Designing a nanobody against SufU

A methionine near the end of a helix stands out at this site on the zinc-dependent sulfurtransferase SufU, offering both a hydrophobic side chain and a backbone open to hydrogen bonding. Around it lie other helices, a loop and the acidic start of the chain. All structures and binding outcomes here are computed, and none comes from an experiment.

Target sequence: MDDLYRELILDHYQHPHHHGEIPEADITYEDSNPLCGDKIRFDIKVKNGIVEDVRFNGKGCAISQASASMLSDELVGKSLDEIKKLDKQFILDMLGIPLGPTRIKCALLPLKVVKAGAYGITTWPDEEDED

Starting nanobody: QVQLQESGGGLVQPGGSLRLSCAASGSTYIPNFMGWYRQDPGKGRELVALITKVGSTFYAGSVKGRFTISRDNAKNTVYLEMSSLKPEDTAVYYCNAAFYYSEDEYDEFWGQGTQVTVSS

Predicted structure:
């Protein structure tokens, strides 16, 4: 238990929240990080513009998988408009640490997938200061 | 200059509940992590729960499902709701706050501790 952030990341990596699939989800999208081959799929169920359920699956490093797990927790109960406003800083605050350029894309891939699926925004969150 | 003040500890019967609070003062910055550790005399501190600025949480396996951590960033305060308490939960509980500057650089602050005793 040497590093607080390591315990958080390892727990979500080993015991992911919301892992799986949603049959007949309202939003389904999958993307990958071409630099390392991480691959994340999100299935999202929406009711009255509010996220009702979220599942993710895929393969990747501990940071990308933990980010997907933590983001899944944060998405439930949010409106689609609130999701559009999530950005790089939200992901860094969610993980609890600053990340350098080699690992930041691992952390951002889940958010990229969610925004692409919900809004068709396919740019990386760190390249664009959206809405 | 950051100071952490715990409250809410006490004596409770097995199966009972307690709510711990910890307020941070002396800084205008919001810690990246706030958390709770516990310690038996003569042993190292063990992490019980932690929470990030946006609410991402970790729980030790021994408390998962029984304890809930939350925080109020406007008050720089972290809470631990403890339910279904067992004699094994008896310990001094310490509040912790951490400010990260990089992946490897951080400052950590600790409270003075609050005693939780679950009598059998």
């Amino acid at each position: 238990m040497d590093d607080l952030y390591r315990e958080l990341i390892l727990d979500h990596y080993q015991h992911p929240h919301h892992h799986g699939e949603i049959p007949e989800a309202d939003i389904t999208y999958e993307d990958s990080n071409p630099l390392c081959g991480d691959k994340i799929r999100f299935d999202i169920k929406v009711k009255n513009g509010i996220v009702e359920d979220v599942r993710f699956n895929g393969k990747g490093c501990a940071i990308s998988q933990a980010s997907a797990s933590m983001l899944s927790d944060e998405l439930v109960g949010k409106s689609l408009d609130e999701i559009k406003k999530l950005d790089k800083q939200f992901i860094l605050d969610m993980l609890g640490i600053p990340l350098g350029p080699t690992r930041i894309k691992c952390a951002l891939l889940p958010l990229k997938v969610v925004k692409a699926g919900a809004y068709g925004i396919t740019t990386w969150p760190d390249e664009e200061d959206e809405d | 200059q950051v100071q952490l003040q715990e409250s809410g500890g006490g004596l409770v019967q097995p199966g009972g509940s307690l709510r711990l609070s910890c307020a941070a003062s002396g800084s205008t910055y919001i810690p990246n992590f706030m958390g709770w550790y516990r310690q038996d005399p003569g042993k190292g501190r063990e992490l019980v729960a932690l929470i990030t600025k946006v609410g991402s949480t970790f729980y030790a396996g021994s408390v998962k499902g029984r304890f809930t951590i939350s925080r109020d960033n406007a008050k720089n305060t972290v809470y631990l709701e403890m339910s279904s308490l067992k004699p094994e939960d008896t310990a001094v509980y310490y509040c912790n706050a951490a400010f990260y500057y990089s992946e490897d650089e951080y400052d950590e602050f600790w409270g003075q501790g609050t005693q939780v005793t679950v009598s059998s």

Numbering runs sequentially along each chain, and residues belong to the nanobody unless marked as the target's. That methionine is target Met94. Each mutant is made from the working design, the best so far, which is initially the starting nanobody.

What happens on changing Thr57 to Gln, Tyr100 to Leu and Ser102 to Val? In CDR2, the Thr57 backbone hydrogen-bonds to target His12. In CDR3, Tyr100 rests on target Ile97 and Ser102 grazes target Pro98.

Prediction: The mutant scores far below the working design. It has no reliable bound arrangement, and no single change can be blamed.

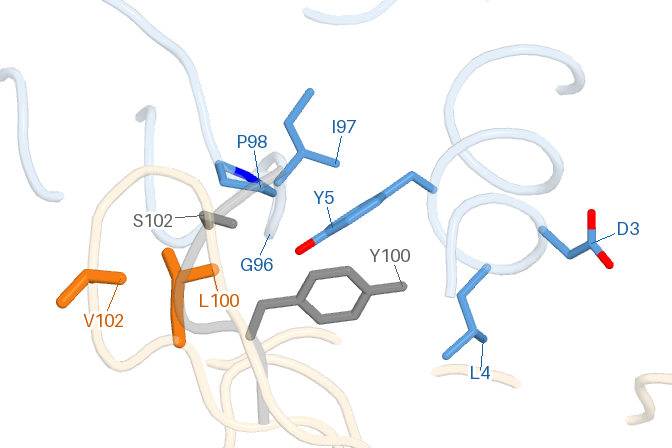
Tyr100 to Leu and Ser102 to Val near target Ile97 and Pro98, with old side chains gray, new ones orange and target residues blue. These views use one predicted model apiece and draw its polar contacts as dashes; the discussion ignores those that don't recur across predictions.

How does Tyr101 to Arg fare, given that this CDR3 tyrosine only brushes target Pro98?

Prediction: It scores about level with the working design and is not kept. Arginine makes the same marginal contact, suggesting that this side chain matters little.

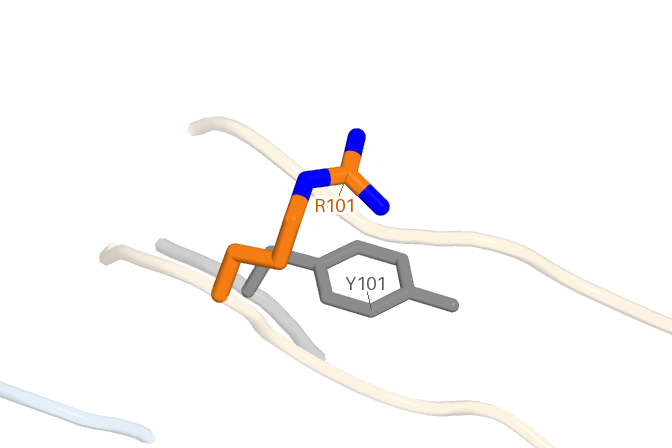
Tyr101 to Arg, with no target residue near enough to show.

What does Tyr100 to Asp do, replacing the ring that lies against target Ile97?

Prediction: The change is predicted to impair binding severely, leaving no trustworthy model of the complex. A short, charged side chain probably suits the hydrophobic isoleucine poorly.

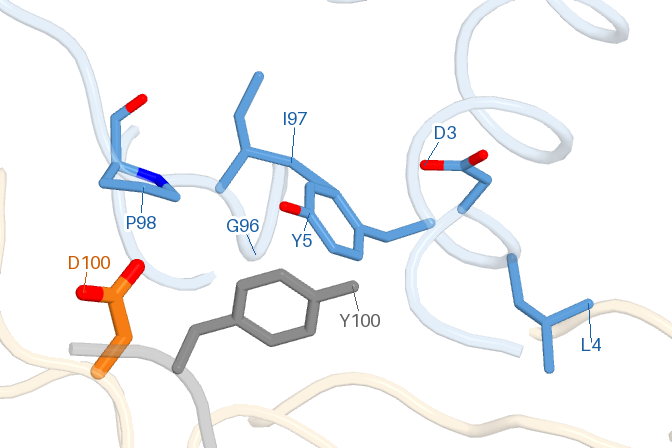
Tyr100 to Asp beside target Tyr5, Ile97 and Pro98.

What follows from Gly55 to His in CDR2, where glycine just reaches target Glu74?

Prediction: This mutant scores below the working design. Histidine finds no lasting partner, and Thr52 and Ser56 lose their hydrogen bonds to the target's Met94 backbone. Glycine may allow a loop shape that histidine disturbs.

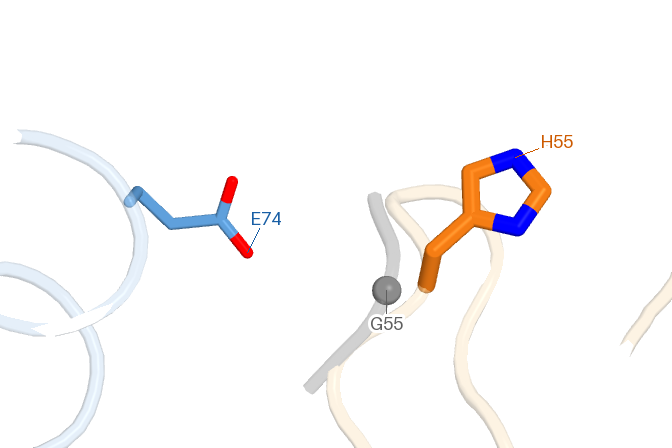
Gly55 to His near target Glu74.

How do Asn32 to Ser, Lys53 to Tyr and Tyr100 to Met act together? Asn32 in CDR1 hydrogen-bonds to the target's Gly96 backbone, Lys53 in CDR2 forms a salt bridge with target Asp93, and Tyr100 contacts target Ile97.

Prediction: They are predicted to destabilize the complex greatly, and the nanobody cannot be placed with confidence. Losing the charge pair, the amide or the ring could each contribute.

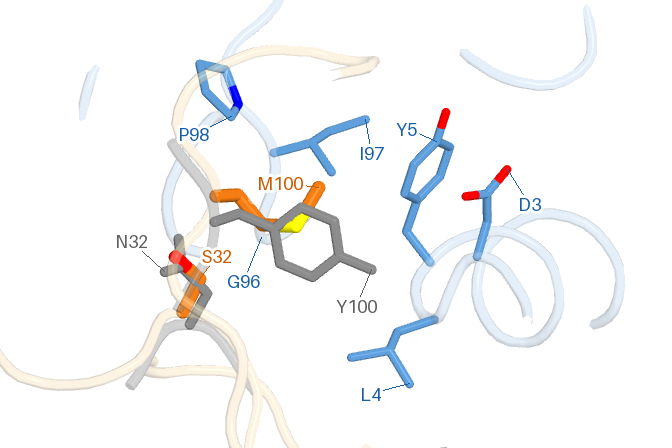
Tyr100 to Met and Asn32 to Ser near target Gly96, Ile97 and Pro98.

What about Phe33 to Trp, Phe58 to Ile and Tyr100 to Arg? Phe33 in CDR1 nestles among target Leu4, Tyr5, Leu8 and Gly96, Phe58 in CDR2 meets target Leu8 and Asp11, and Tyr100 meets target Ile97.

Prediction: The combination scores far below the working design, with no dependable binding geometry. Three aromatic positions change at once, so their effects cannot be separated.

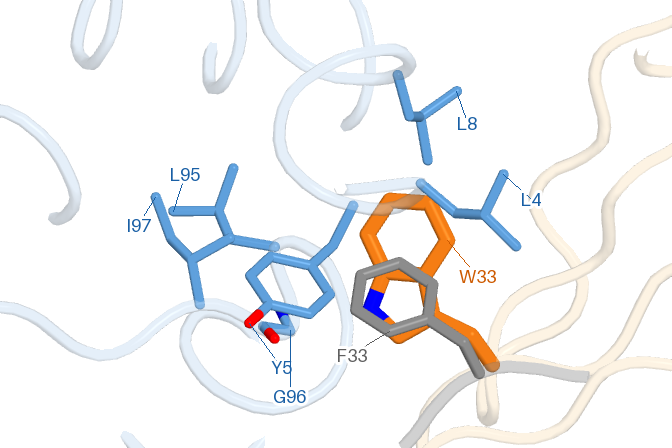
Phe33 to Trp among target Leu4, Tyr5, Leu8 and Gly96.

What is the effect of Ser56 to Phe? This CDR2 serine touches target Met70 and hydrogen-bonds to the target's Met94 backbone.

Prediction: The change is predicted to improve binding and enters the working design. The ring lies against target Met70 and Met94, and flexible methionine side chains generally pack well with aromatics. This apparently outweighs losing the bonds from Ser56 and Thr52 to target Met94, and the Phe33 contact with target Leu8. Tyr106 also gains a hydrogen bond to the target's Asp2 backbone.

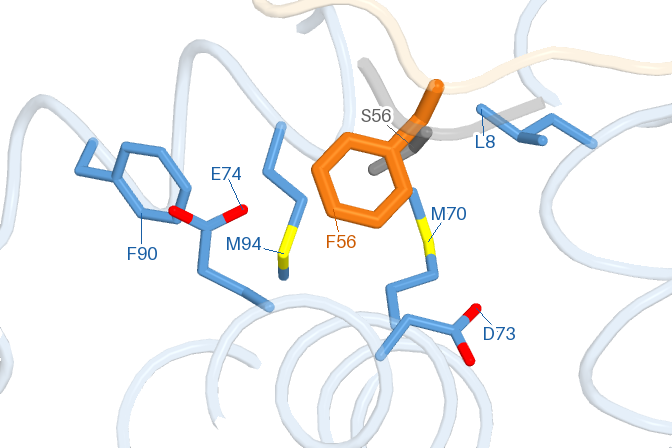
Ser56 to Phe beside target Met70 and Met94.

How does Phe56 to Ile compare, against those same target methionines?

Prediction: Isoleucine scores far below phenylalanine. It still touches both and also reaches target Leu8 and Glu74, but Tyr37 leaves target Met1, Phe58 leaves target Leu8, and the new Tyr106 bond disappears. The patch seems to favor a flat ring over a branched hydrophobic side chain.

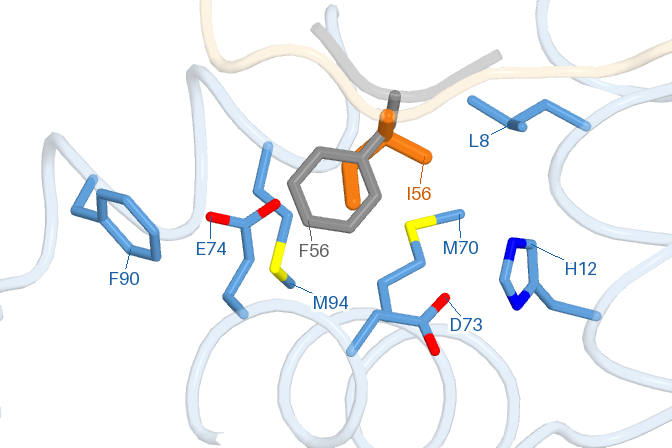
Phe56 to Ile among target Leu8, Met70, Glu74 and Met94.

What comes of Glu108 to Asp in CDR3, where glutamate skims target Met1 and Leu4?

Prediction: The shorter acid is predicted to stabilize the complex and is carried forward. Asp108 only grazes target Met1, so the benefit may be indirect. Thr52 gains a hydrogen bond to the target's Asp93 backbone, and the backbones of Glu103 and target Pro98 pair up, although Asn32 and Tyr37 lose some packing.

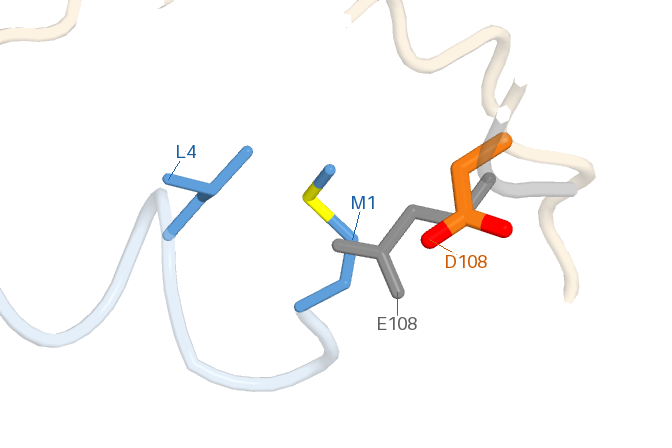
Glu108 to Asp near target Met1 and Leu4.

What does Leu50 to Phe do in CDR2, where leucine sits against target Leu4 and Leu8?

Prediction: It scores below the working design. The ring adds contact with target Glu7, but framework residues Tyr37 and Leu47 lose target Leu4 and Glu7 respectively, and Thr52 loses its bond to target Asp93. The extra bulk may displace its neighbors.

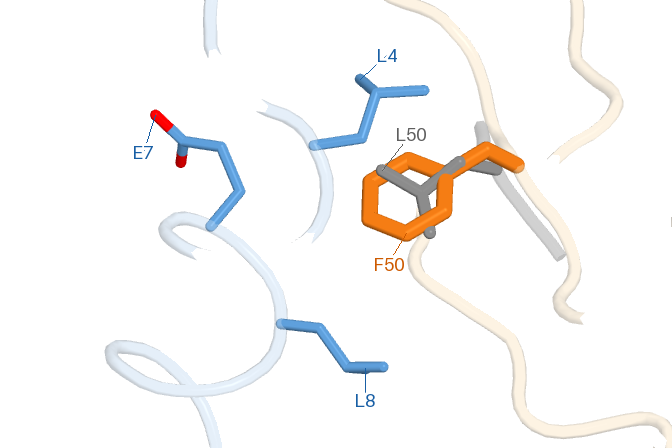
Leu50 to Phe beside target Leu4, Glu7 and Leu8.

How does Tyr100 to Thr fare, now that tyrosine touches target Tyr5, Ile97 and Pro98?

Prediction: Threonine is predicted to impair binding. It keeps target Ile97 and Pro98 and hydrogen-bonds to the target's Gly96 backbone, but misses target Tyr5. Asn32 loses its own bond to that glycine, and Thr52 releases target Asp93 and Met94. A small side chain probably cannot cover this surface as the ring does.

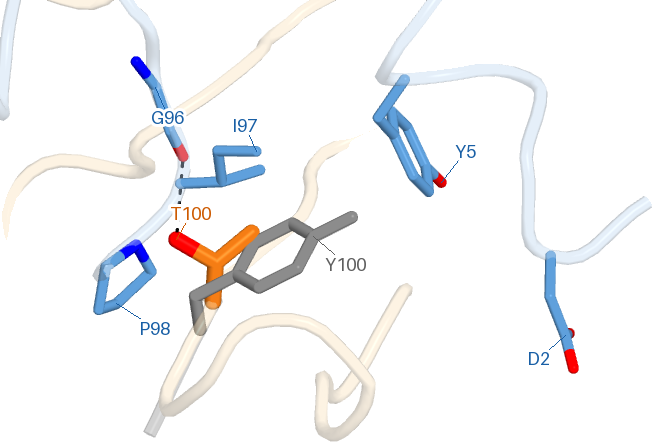
Tyr100 to Thr near target Tyr5, Gly96, Ile97 and Pro98.

What if Leu50 to Phe comes with Pro31 to Phe and Ala98 to Val? Leu50 contacts target Leu4 and Leu8, Pro31 in CDR1 has no regular target partner, and Ala98 in CDR3 brushes target Leu4.

Prediction: This mutant scores above the working design and replaces it. Phe50 again adds target Glu7, with the same losses nearby. Phe31 makes no lasting contact, and Val98 only skims target Met1 and Leu4. Since Phe50 alone scores lower, one or both companions presumably matter, but the contacts do not explain how.

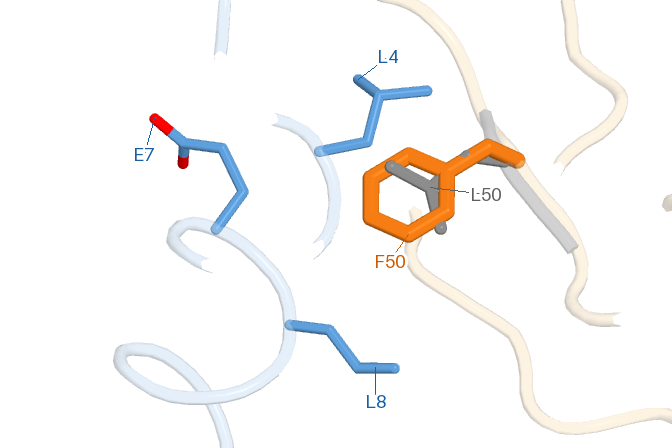
Leu50 to Phe with target Leu4, Glu7 and Leu8.

What happens when Phe50 to Leu, Phe56 to Ser and Asp108 to Glu restore three starting residues? Phe50 touches target Leu4, Glu7 and Leu8, Phe56 covers target Met70 and Met94, and Asp108 now rests on target Met1.

Prediction: The reversal is predicted to destabilize the complex sharply. Leu50 holds only target Leu8, Ser56 bonds to the target's Met94 backbone, and Glu108 grazes target Leu4. Thr52 also regains its bond to target Met94, but these bonds apparently cannot replace the lost packing.

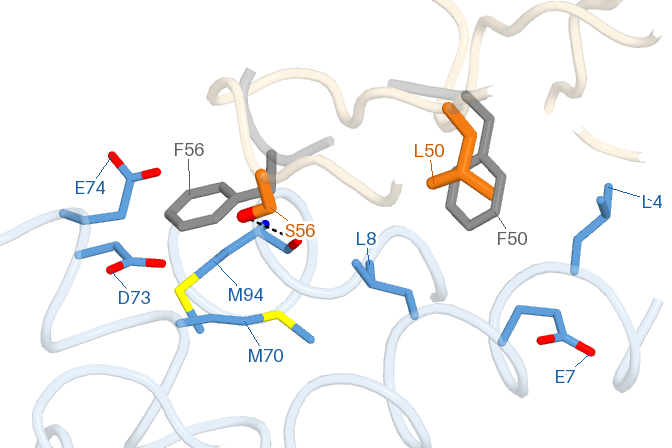
Phe56 to Ser and Phe50 to Leu near target Leu4, Leu8, Met70 and Met94.

How do Asn32 to Val, Tyr100 to Pro and Ser102 to Thr combine? All face one target loop, where Asn32 bonds to target Gly96, Tyr100 covers target Ile97 and Pro98, and Ser102 brushes that proline.

Prediction: Together they score far below the working design. Val32 touches target Gly96 without a hydrogen bond, Pro100 meets target Met1 and Pro98, and Thr102 stays marginal. Glu103 loses its bonds to the target backbone at Pro98 and Gly100. Proline may distort CDR3, though its effect is not isolated.

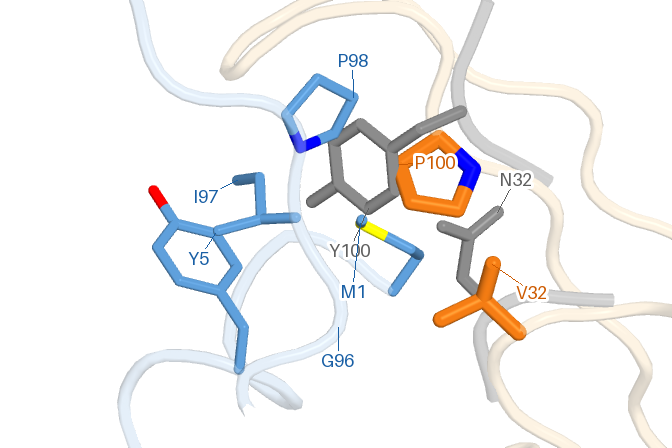
Tyr100 to Pro and Asn32 to Val near target Met1, Gly96, Ile97 and Pro98.

What does Phe58 to Tyr do, adding a hydroxyl to the ring beside target Asp11?

Prediction: Predicted binding is essentially unchanged, and Phe58 stays. Tyrosine makes the same contact, and its hydroxyl seems to add nothing.

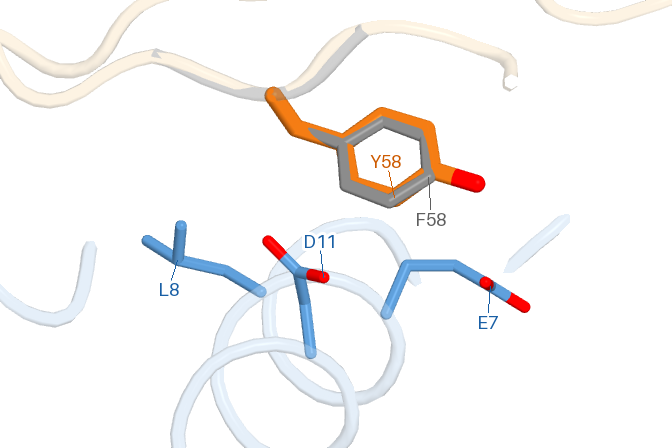
Phe58 to Tyr near target Glu7, Leu8 and Asp11.

The best design overall carries Pro31 to Phe, Leu50 to Phe, Ser56 to Phe, Ala98 to Val and Glu108 to Asp. It scores far above the starting nanobody, with a confidently predicted interface.

Final nanobody: QVQLQESGGGLVQPGGSLRLSCAASGSTYIFNFMGWYRQDPGKGRELVAFITKVGFTFYAGSVKGRFTISRDNAKNTVYLEMSSLKPEDTAVYYCNAVFYYSEDEYDDFWGQGTQVTVSS

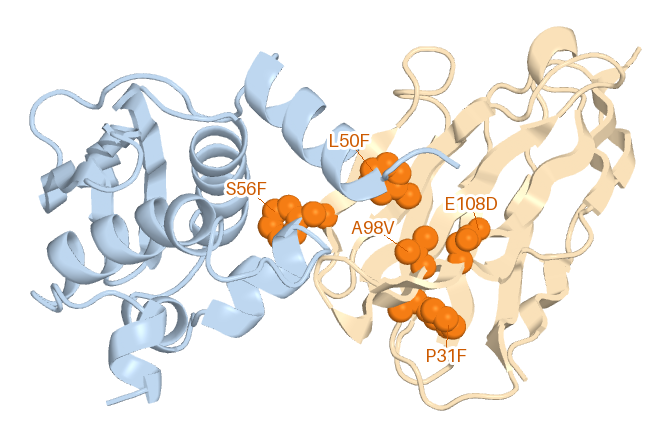
The final complex, with the target pale blue, the nanobody pale orange and the side chains that differ from the start as orange spheres.

Against this target, the predictions favor aromatic rings on the hydrophobic patches. The clearest cases are Phe56 on target Met70 and Met94, and Tyr100 on target Ile97 and Pro98. Phe33, Leu47 and Phe50 gather around target Leu4, although Phe50 is favored only in the company of Phe31 and Val98. Position 58 accepts Phe or Tyr, and position 108 prefers Asp to Glu.

Polar contacts complete the modelled interface, though none is tested alone: the Asn32 amide bonds to the target's Gly96 backbone, Lys53 pairs with target Asp93, and Glu103 pairs with target Arg103 while bonding to the nearby loop backbone. The predictions argue against serine or isoleucine at position 56, replacing the ring at position 100 with a small or acidic side chain, and histidine in place of Gly55.